User: Which surface of the Sm-like protein LSM1B, from Pentapetalae, does this 76-residue minibinder cover?

Target: MSWAGPEEIYLSTSLASYLDRKLLVLLRDGRKLMGTLRSFDQFANAVLEGACERVIVGEQYCDIPLGLYVIRGENVVLIGELDTEREELPPHMIRVSEAEIKRAQKVEREASELRGTMRKRMEFLDFD

Starting binder: SERREVRLSVPALPDTGIGSRFFIVFLEYRGRPRVVSARVRDRGSRLDVVFFVREPVDEEMMDLLREVVEIVREQQ

A model of the two together, with the target as the first chain:
Amino acid sequence: MSWAGPEEIYLSTSLASYLDRKLLVLLRDGRKLMGTLRSFDQFANAVLEGACERVIVGEQYCDIPLGLYVIRGENVVLIGELDTEREELPPHMIRVSEAEIKRAQKVEREASELRGTMRKRMEFLDFD
Amino acid sequence: SERREVRLSVPALPDTGIGSRFFIVFLEYRGRPRVVSARVRDRGSRLDVVFFVREPVDEEMMDLLREVVEIVREQQ
């Protein structure tokens, strides 16, 4: 049990405050999930109801339905409550199919590899 | 010695709409899972992300927080 002691208390208290709220969850593999928190445990494993994965590439997006989805706590990067005013995407965003968004992701990944300097530049920036 | 505030500031994306937001952030620091809270404040052209940490603010921690800040900005 990696979360014993003070960290476990903070995690449990924080997650309890999010019960029945619509959340954004970012996973370590880069997926963004949205859904309503219905349960959790001491390891930050969580159950989202009405969940979807939101995939955005440029001005294209797809919300891929997942339904009742179990998140493993080891895969969570951050959790925040969705603001209802910000749940909707700007009107210029174009909804596409799952197949189309997956193809767009591949193209963007290949282009990003060719221009792969941005993250290295952020690593060298002064943070004061 | 109790908890420290670490403030990082990045250019905001247009029309983010982020006021004060509170996040639970999951990190691995010195091989162990940690939970850090973060508050995001929209300063117009910039986002201020304030972390509340109890761990030492060493280079490993700063590297982790810089990564989180960029992730937060990209989610906007």

Model: It covers a strand edge and the helical surface beside it. The binder's second strand pairs with the backbone of target V77 and I79, while its third strand lies against target W3, E7 and L11. All structures and binding effects here are predictions from modelled interfaces, not measurements.

User: Binder P33, in the third strand, rests against target W3. Is binding enhanced by P33->W?

Model: No, predicted binding is diminished. The candidate has no reliable pose, so the cause is uncertain, but a bulky indole may not fit where the compact proline sits.

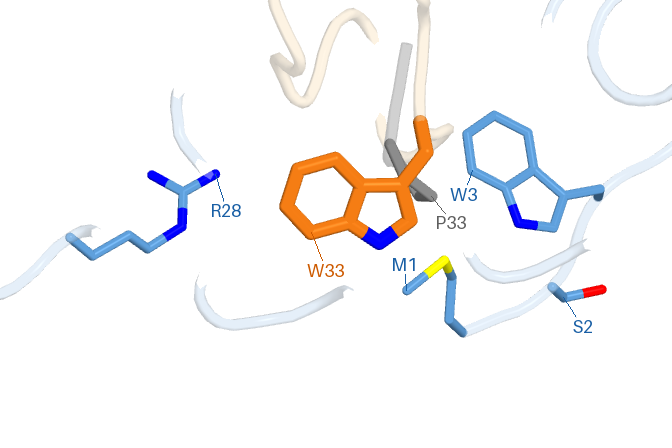
Binder P33->W, with the old side chain gray, the new one orange, and target M1, S2, W3 and R28 blue. In every panel, a dashed line is a polar contact in that particular model; the text goes by what most predictions agree on, which may be fewer bonds.

User: Binder loop residue R54 grazes target Y10. Does R54->Y strengthen binding?

Model: No, predicted binding stays about the same. The tyrosine settles against target Y10, perhaps only making up for what arginine offers. The start remains the running best.

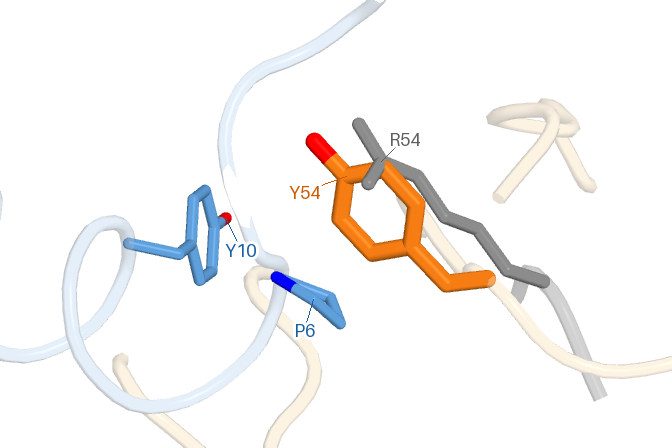
Binder R54->Y with target P6 and Y10.

User: The binder's last residue, Q76, has no lasting target contact. Would Q76->D be an upgrade?

Model: No, a predicted downgrade. No dependable pose emerges, and the contacts do not explain the loss.

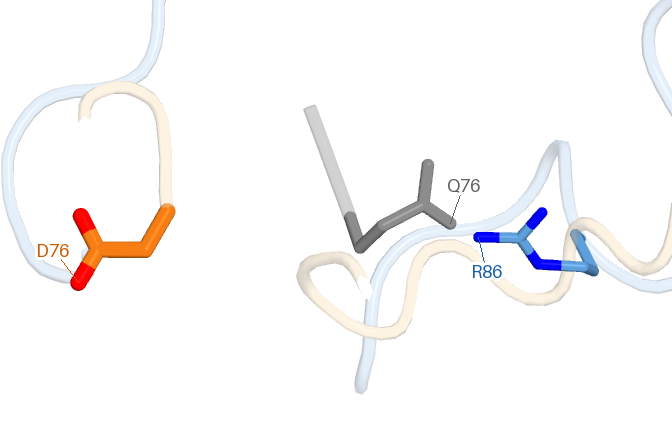
Binder Q76->D, overlaid on the earlier pose, with target R86.

User: Binder loop residue I18 brushes target R86, and strand residue R34 forms a salt bridge with target E7. In the binder's helix, R66 has no stable partner and V72 skims target L78. How does I18->T/R34->A/R66->L/V72->G affect the thermodynamic favourability of binding?

Model: It goes down sharply in the prediction, leaving the placement uncertain. Alanine cannot keep the salt bridge and glycine may loosen the helix, but no single replacement can be blamed.

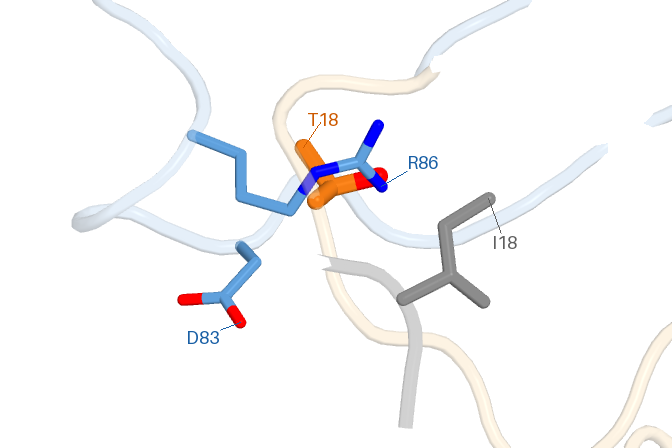
Binder I18->T, overlaid on the earlier pose, with target D83 and R86.

User: Binder I24 lies against target S14 and Y18 and pairs with the backbone of target I79, while binder P33 meets target W3. Binder E28 has no regular contact, and Q75 just reaches target L26 and K32. Does I24->M/E28->W/P33->F/Q75->Y help or hurt?

Model: It hurts predicted binding, and the pose is unresolved. Larger side chains may crowd the interface, though their effects cannot be separated.

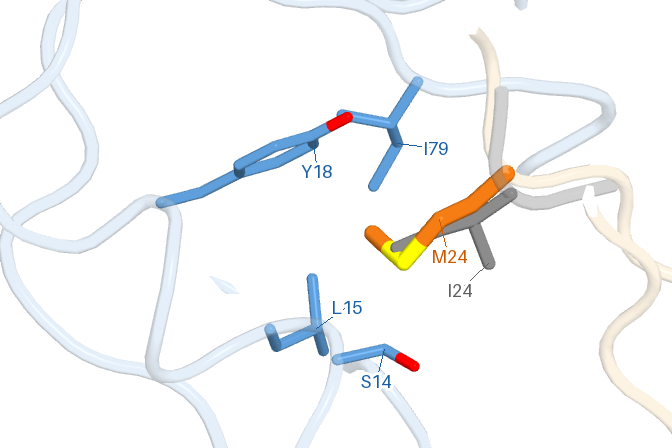
Binder I24->M with target S14, L15, Y18 and I79.

User: Binder V25, in the second strand, lightly touches target V77 and L78. Is binding increased, decreased or unchanged by V25->A?

Model: Decreased, as modelled, with no trustworthy pose. Valine favors strand structure more than alanine does, so it may steady the pairing strand despite making little contact.

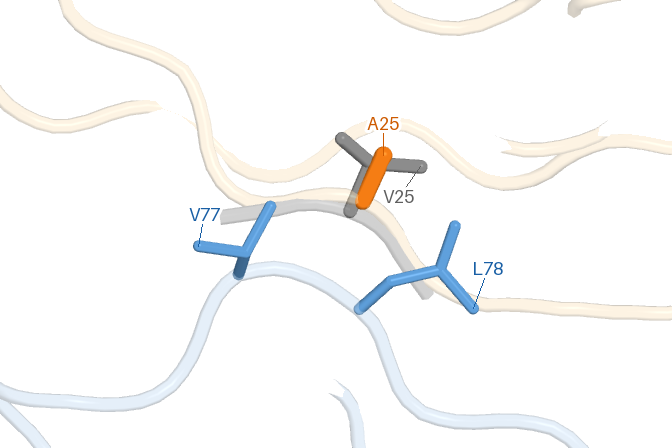
Binder V25->A with target V77 and L78.

User: Binder F26 nestles among target W3, L11, A44, V76, V77 and I79, and shares a backbone hydrogen bond with that V77. Is binding enhanced by F26->R?

Model: No, it is predicted to be diminished. The new contacts are uncertain, but this hydrophobic pocket probably offers little to compensate for burying a charge.

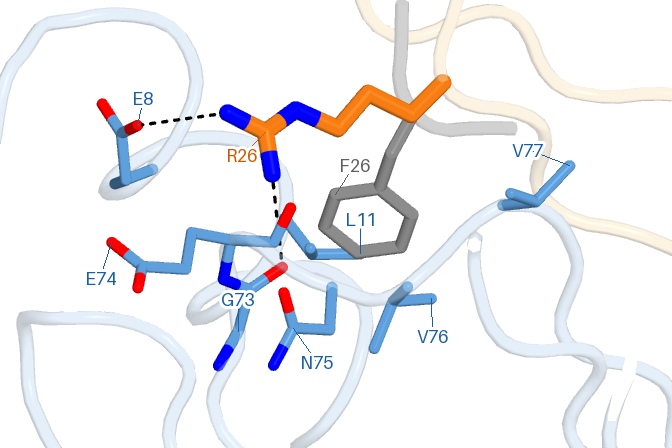
Binder F26->R with target E8, L11, E74, V76 and V77.

User: Back at binder I18, which brushes target R86, does I18->D alone strengthen binding?

Model: No, computed binding gets weaker, without a settled pose. Aspartate might be expected to attract that arginine, so the contacts leave this result unexplained.

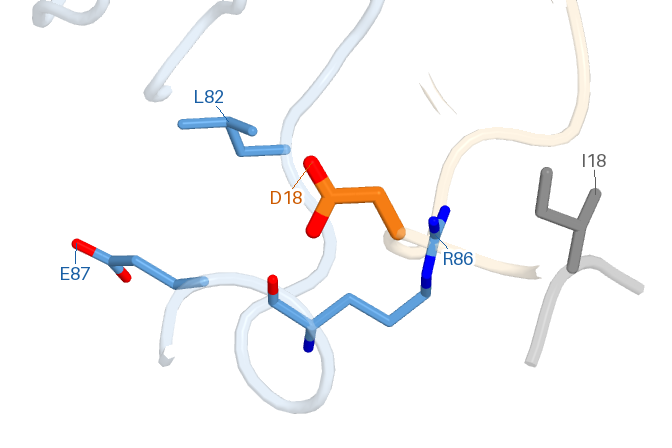
Binder I18->D, overlaid on the earlier pose, with target L82, R86 and E87.

User: Suppose binder F26, in its pocket by target L11 and I79, stays aromatic through F26->Y. Would that be an upgrade?

Model: No, a large predicted downgrade, and the binder cannot be placed with confidence. Tyrosine adds only a hydroxyl, which suggests the pocket lacks either room or a hydrogen-bond partner for it. Arginine may fare less badly because it can bend away.

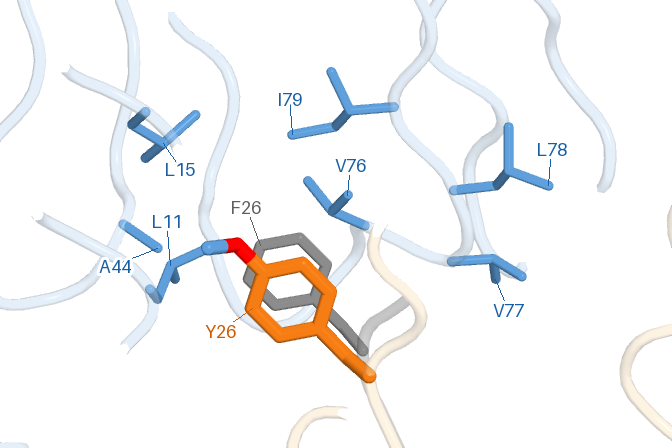
Binder F26->Y with target L11, L15, A44, V76 and I79.

User: How is the favourability of binding affected by R54->M, where the binder's arginine grazes target Y10?

Model: It is predicted to go down, with no clear pose. Arginine and tyrosine both have flat groups that can stack and donate hydrogen bonds, and methionine may suffer for lacking one.

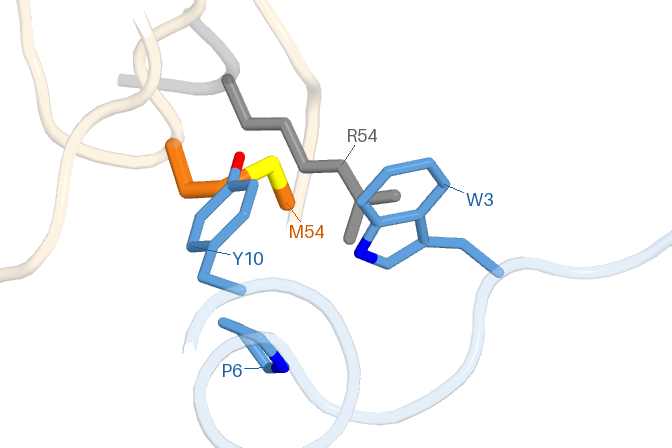
Binder R54->M with target W3, P6 and Y10.

User: Binder R21, in the second strand, hydrogen-bonds to the backbone of target E81 but sits near the like charge of target R86. Does R21->W help or hurt?

Model: It hurts badly in the prediction, and no convincing pose remains. Any relief from repulsion seems outweighed, perhaps because a rigid indole suits this polar patch poorly.

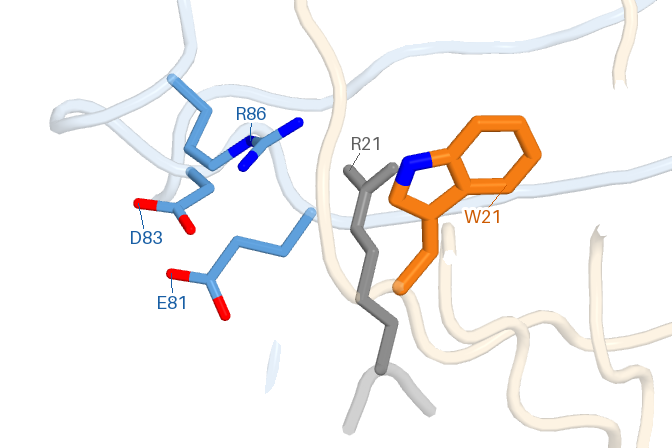
Binder R21->W with target E81, D83 and R86.

User: Binder helix residue E70 makes no persistent target contact. Classify the effect of E70->D on binding.

Model: Essentially unchanged, as computed. Aspartate finds no partner either, which probably explains why. The running best is still the start.

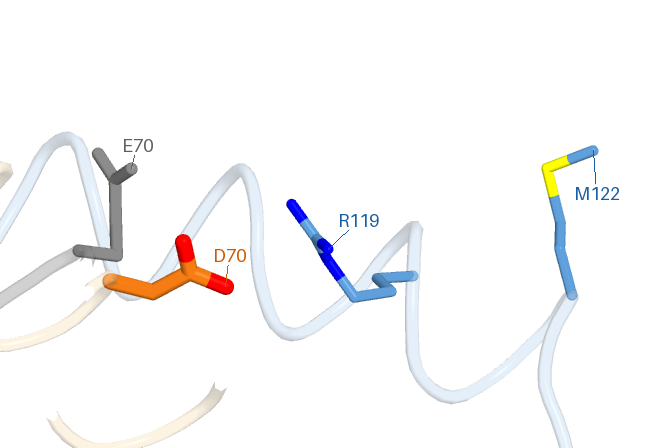
Binder E70->D with target R119 and M122.

User: Binder loop residue D15 also lacks a stable contact. Is binding enhanced by D15->P?

Model: Yes, predicted binding is enhanced. The proline rests against target P90, adding a nonpolar contact, and its ring may also stiffen the loop in a useful shape. This candidate becomes the running best.

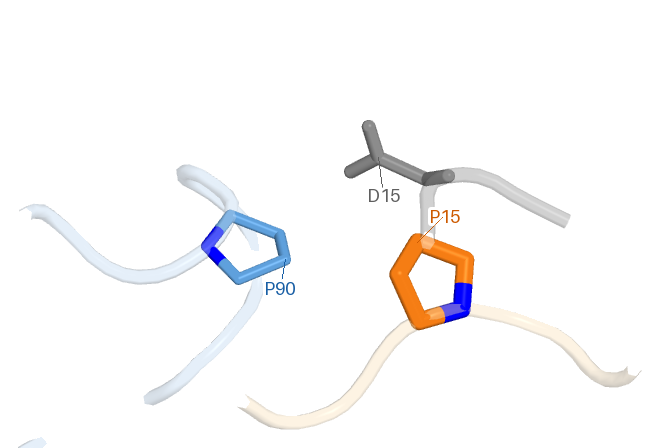
Binder D15->P with target P90, the old binder overlaid on the new pose.

User: With P15 in place, binder strand residue F22 only skims target Y18, I79, G80 and E81. Does F22->R strengthen binding?

Model: Yes, it greatly strengthens predicted binding. Binder R22 makes a backbone hydrogen bond with the backbone of target E81, apparently extending the strand pairing. Elsewhere, binder R54 takes over from R34 as the salt-bridge partner of target E7, and binder R3 leaves target Y10. Since the new bond is between backbones, arginine may act indirectly, by suiting the acidic neighbourhood better than phenylalanine. The running best now carries D15->P/F22->R.

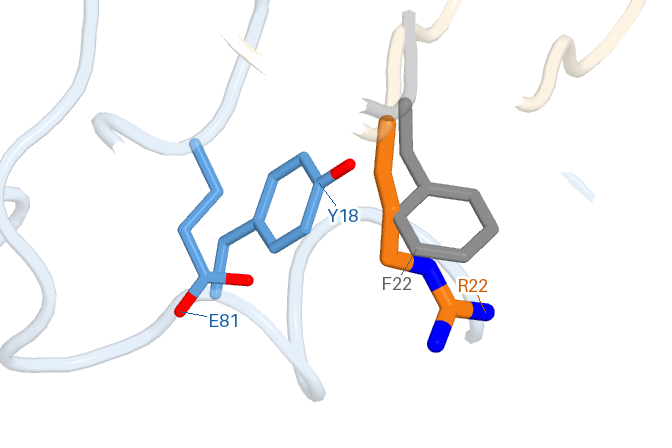
Binder F22->R with target Y18 and E81.

User: Binder P15 now meets target P90 and hydrogen-bonds through its backbone to target H92. Binder T16 lies on target M93, F23 covers target L78 and G80, and E74 brushes target K32. Would P15->I/T16->V/F23->I/E74->D be an upgrade?

Model: No, a large predicted downgrade, and the pose shifts. Binder I15 moves to target K32, V16 only grazes target E88, I23 keeps target G80 but loses L78, and binder D74 has no lasting contact. Binder R22 gains contacts with target S17 and Y18, while binder I18 leaves target L82. The dislodged loop and thinner strand packing may share the blame. None of these replacements is kept.

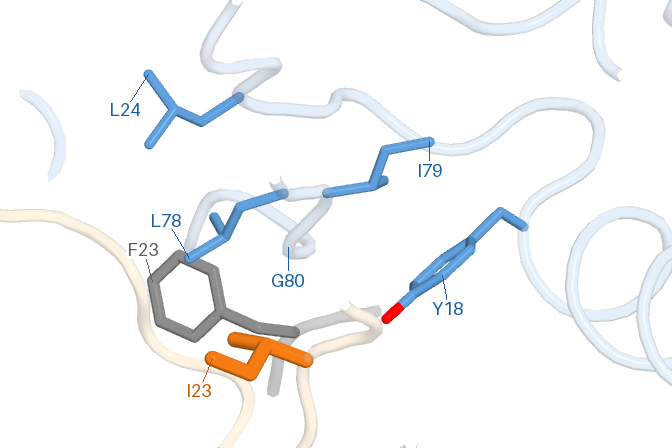
Binder F23->I with target Y18, L24, L78, I79 and G80.

User: Binder R22 pairs with target E81, F26 fills the hydrophobic pocket, R54 engages target E7 and Y10, and the binder's E60 has no steady partner. How does R22->E/F26->M/R54->E/E60->V affect the favourability of binding?

Model: It goes down steeply in the prediction. Binder E22 loses the backbone bond, E54 disengages, and V60 stays out of contact. Binder M26 keeps its backbone pairing and touches target W3, L11 and V76, but no longer packs against target A44, V77 or I79. The binder's loop also loses contacts with target H92 and L82. Acids near target E81 and E7, plus an underfilled pocket, could all contribute. The running best stands.

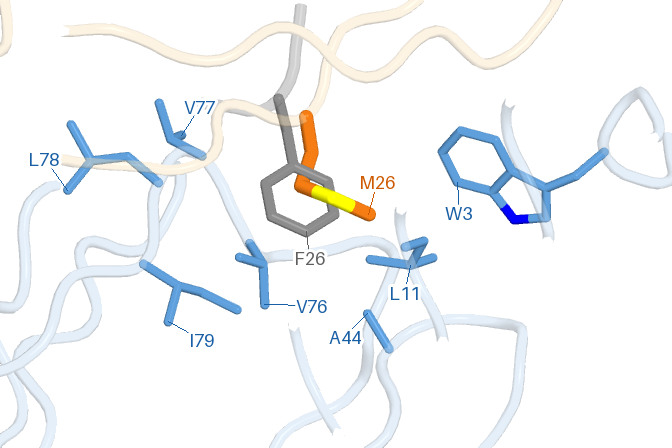
Binder F26->M with target W3, L11, A44, V76, V77 and I79.

User: In the binder's loop, G19 lightly touches target L82 and R86, while S20 meets target G80 and hydrogen-bonds to the backbone of target E81. Binder D42 has no regular contact, and helix residue Q75 lies on target L24 and hydrogen-bonds to target K32. Does G19->Y/S20->L/D42->R/Q75->L help or hurt?

Model: It helps predicted binding. Binder Y19 pairs with the backbone of target D83, lies against target R86 and hydrogen-bonds to the backbone of target E88. Binder L20 covers target L24 and G80, and L75 covers target L24 and K32. Binder R42 sits near target R86, a possible repulsion.

Elsewhere, binder G17 and I18 engage target R54, and binder R21 pairs with the backbone of target E81. Binder I18, F23 and I24 lose packing against target L82, G80 and S14, respectively. Longer backbone pairing and burial of target L24 plausibly explain the gain, though no replacement can be credited alone. All four are carried forward.

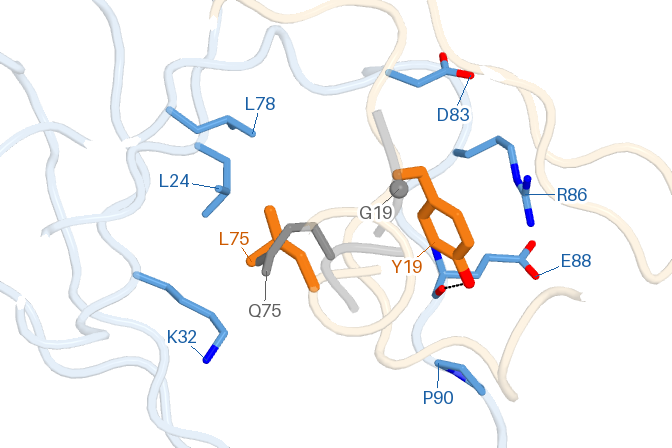
Binder Q75->L and G19->Y with target L24, K32, D83, R86 and E88.

User: Which candidate is best overall?

Model: The one carrying D15->P/G19->Y/S20->L/F22->R/D42->R/Q75->L. It is predicted to bind far better than the start, with a confidently modelled interface.

Final binder: SERREVRLSVPALPPTGIYLRRFIVFLEYRGRPRVVSARVRRRGSRLDVVFFVREPVDEEMMDLLREVVEIVRELQ

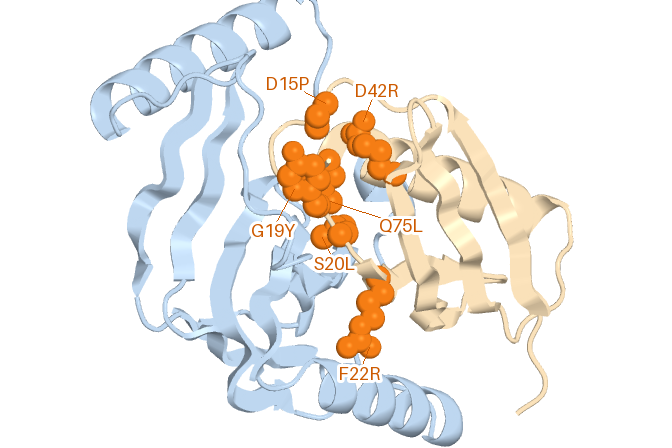
The whole final complex, with the target pale blue, the binder pale orange, and side chains that differ from the start as orange spheres.

User: What does this target want from a binder?

Model: The predictions favor backbone pairing along target V77, I79, E81 and D83, supported by a hydrophobic stretch at binder F23, I24, V25 and F26. Position 26 does best with phenylalanine, reaching the pocket around target W3, L11 and A44. Arginine is favored at binder positions 21 and 22, and both form salt bridges with target E81 in the final model.

On one flank, the predictions favor a compact proline at binder position 33 against target W3, and arginine at binder position 54 by target E7 and Y10, with tyrosine comparable in the starting design. On the other, they favor binder P15 against target P90 and, on evidence from a combined change, Y19 against target R86 with L20 and L75 over target L24.

They argue against arginine or tyrosine at binder position 26, tryptophan at 21 or 33, alanine at 25, methionine at 54, and aspartate at 18 or 76. Less certainly, they also disfavor acidic side chains facing target E7 and E81.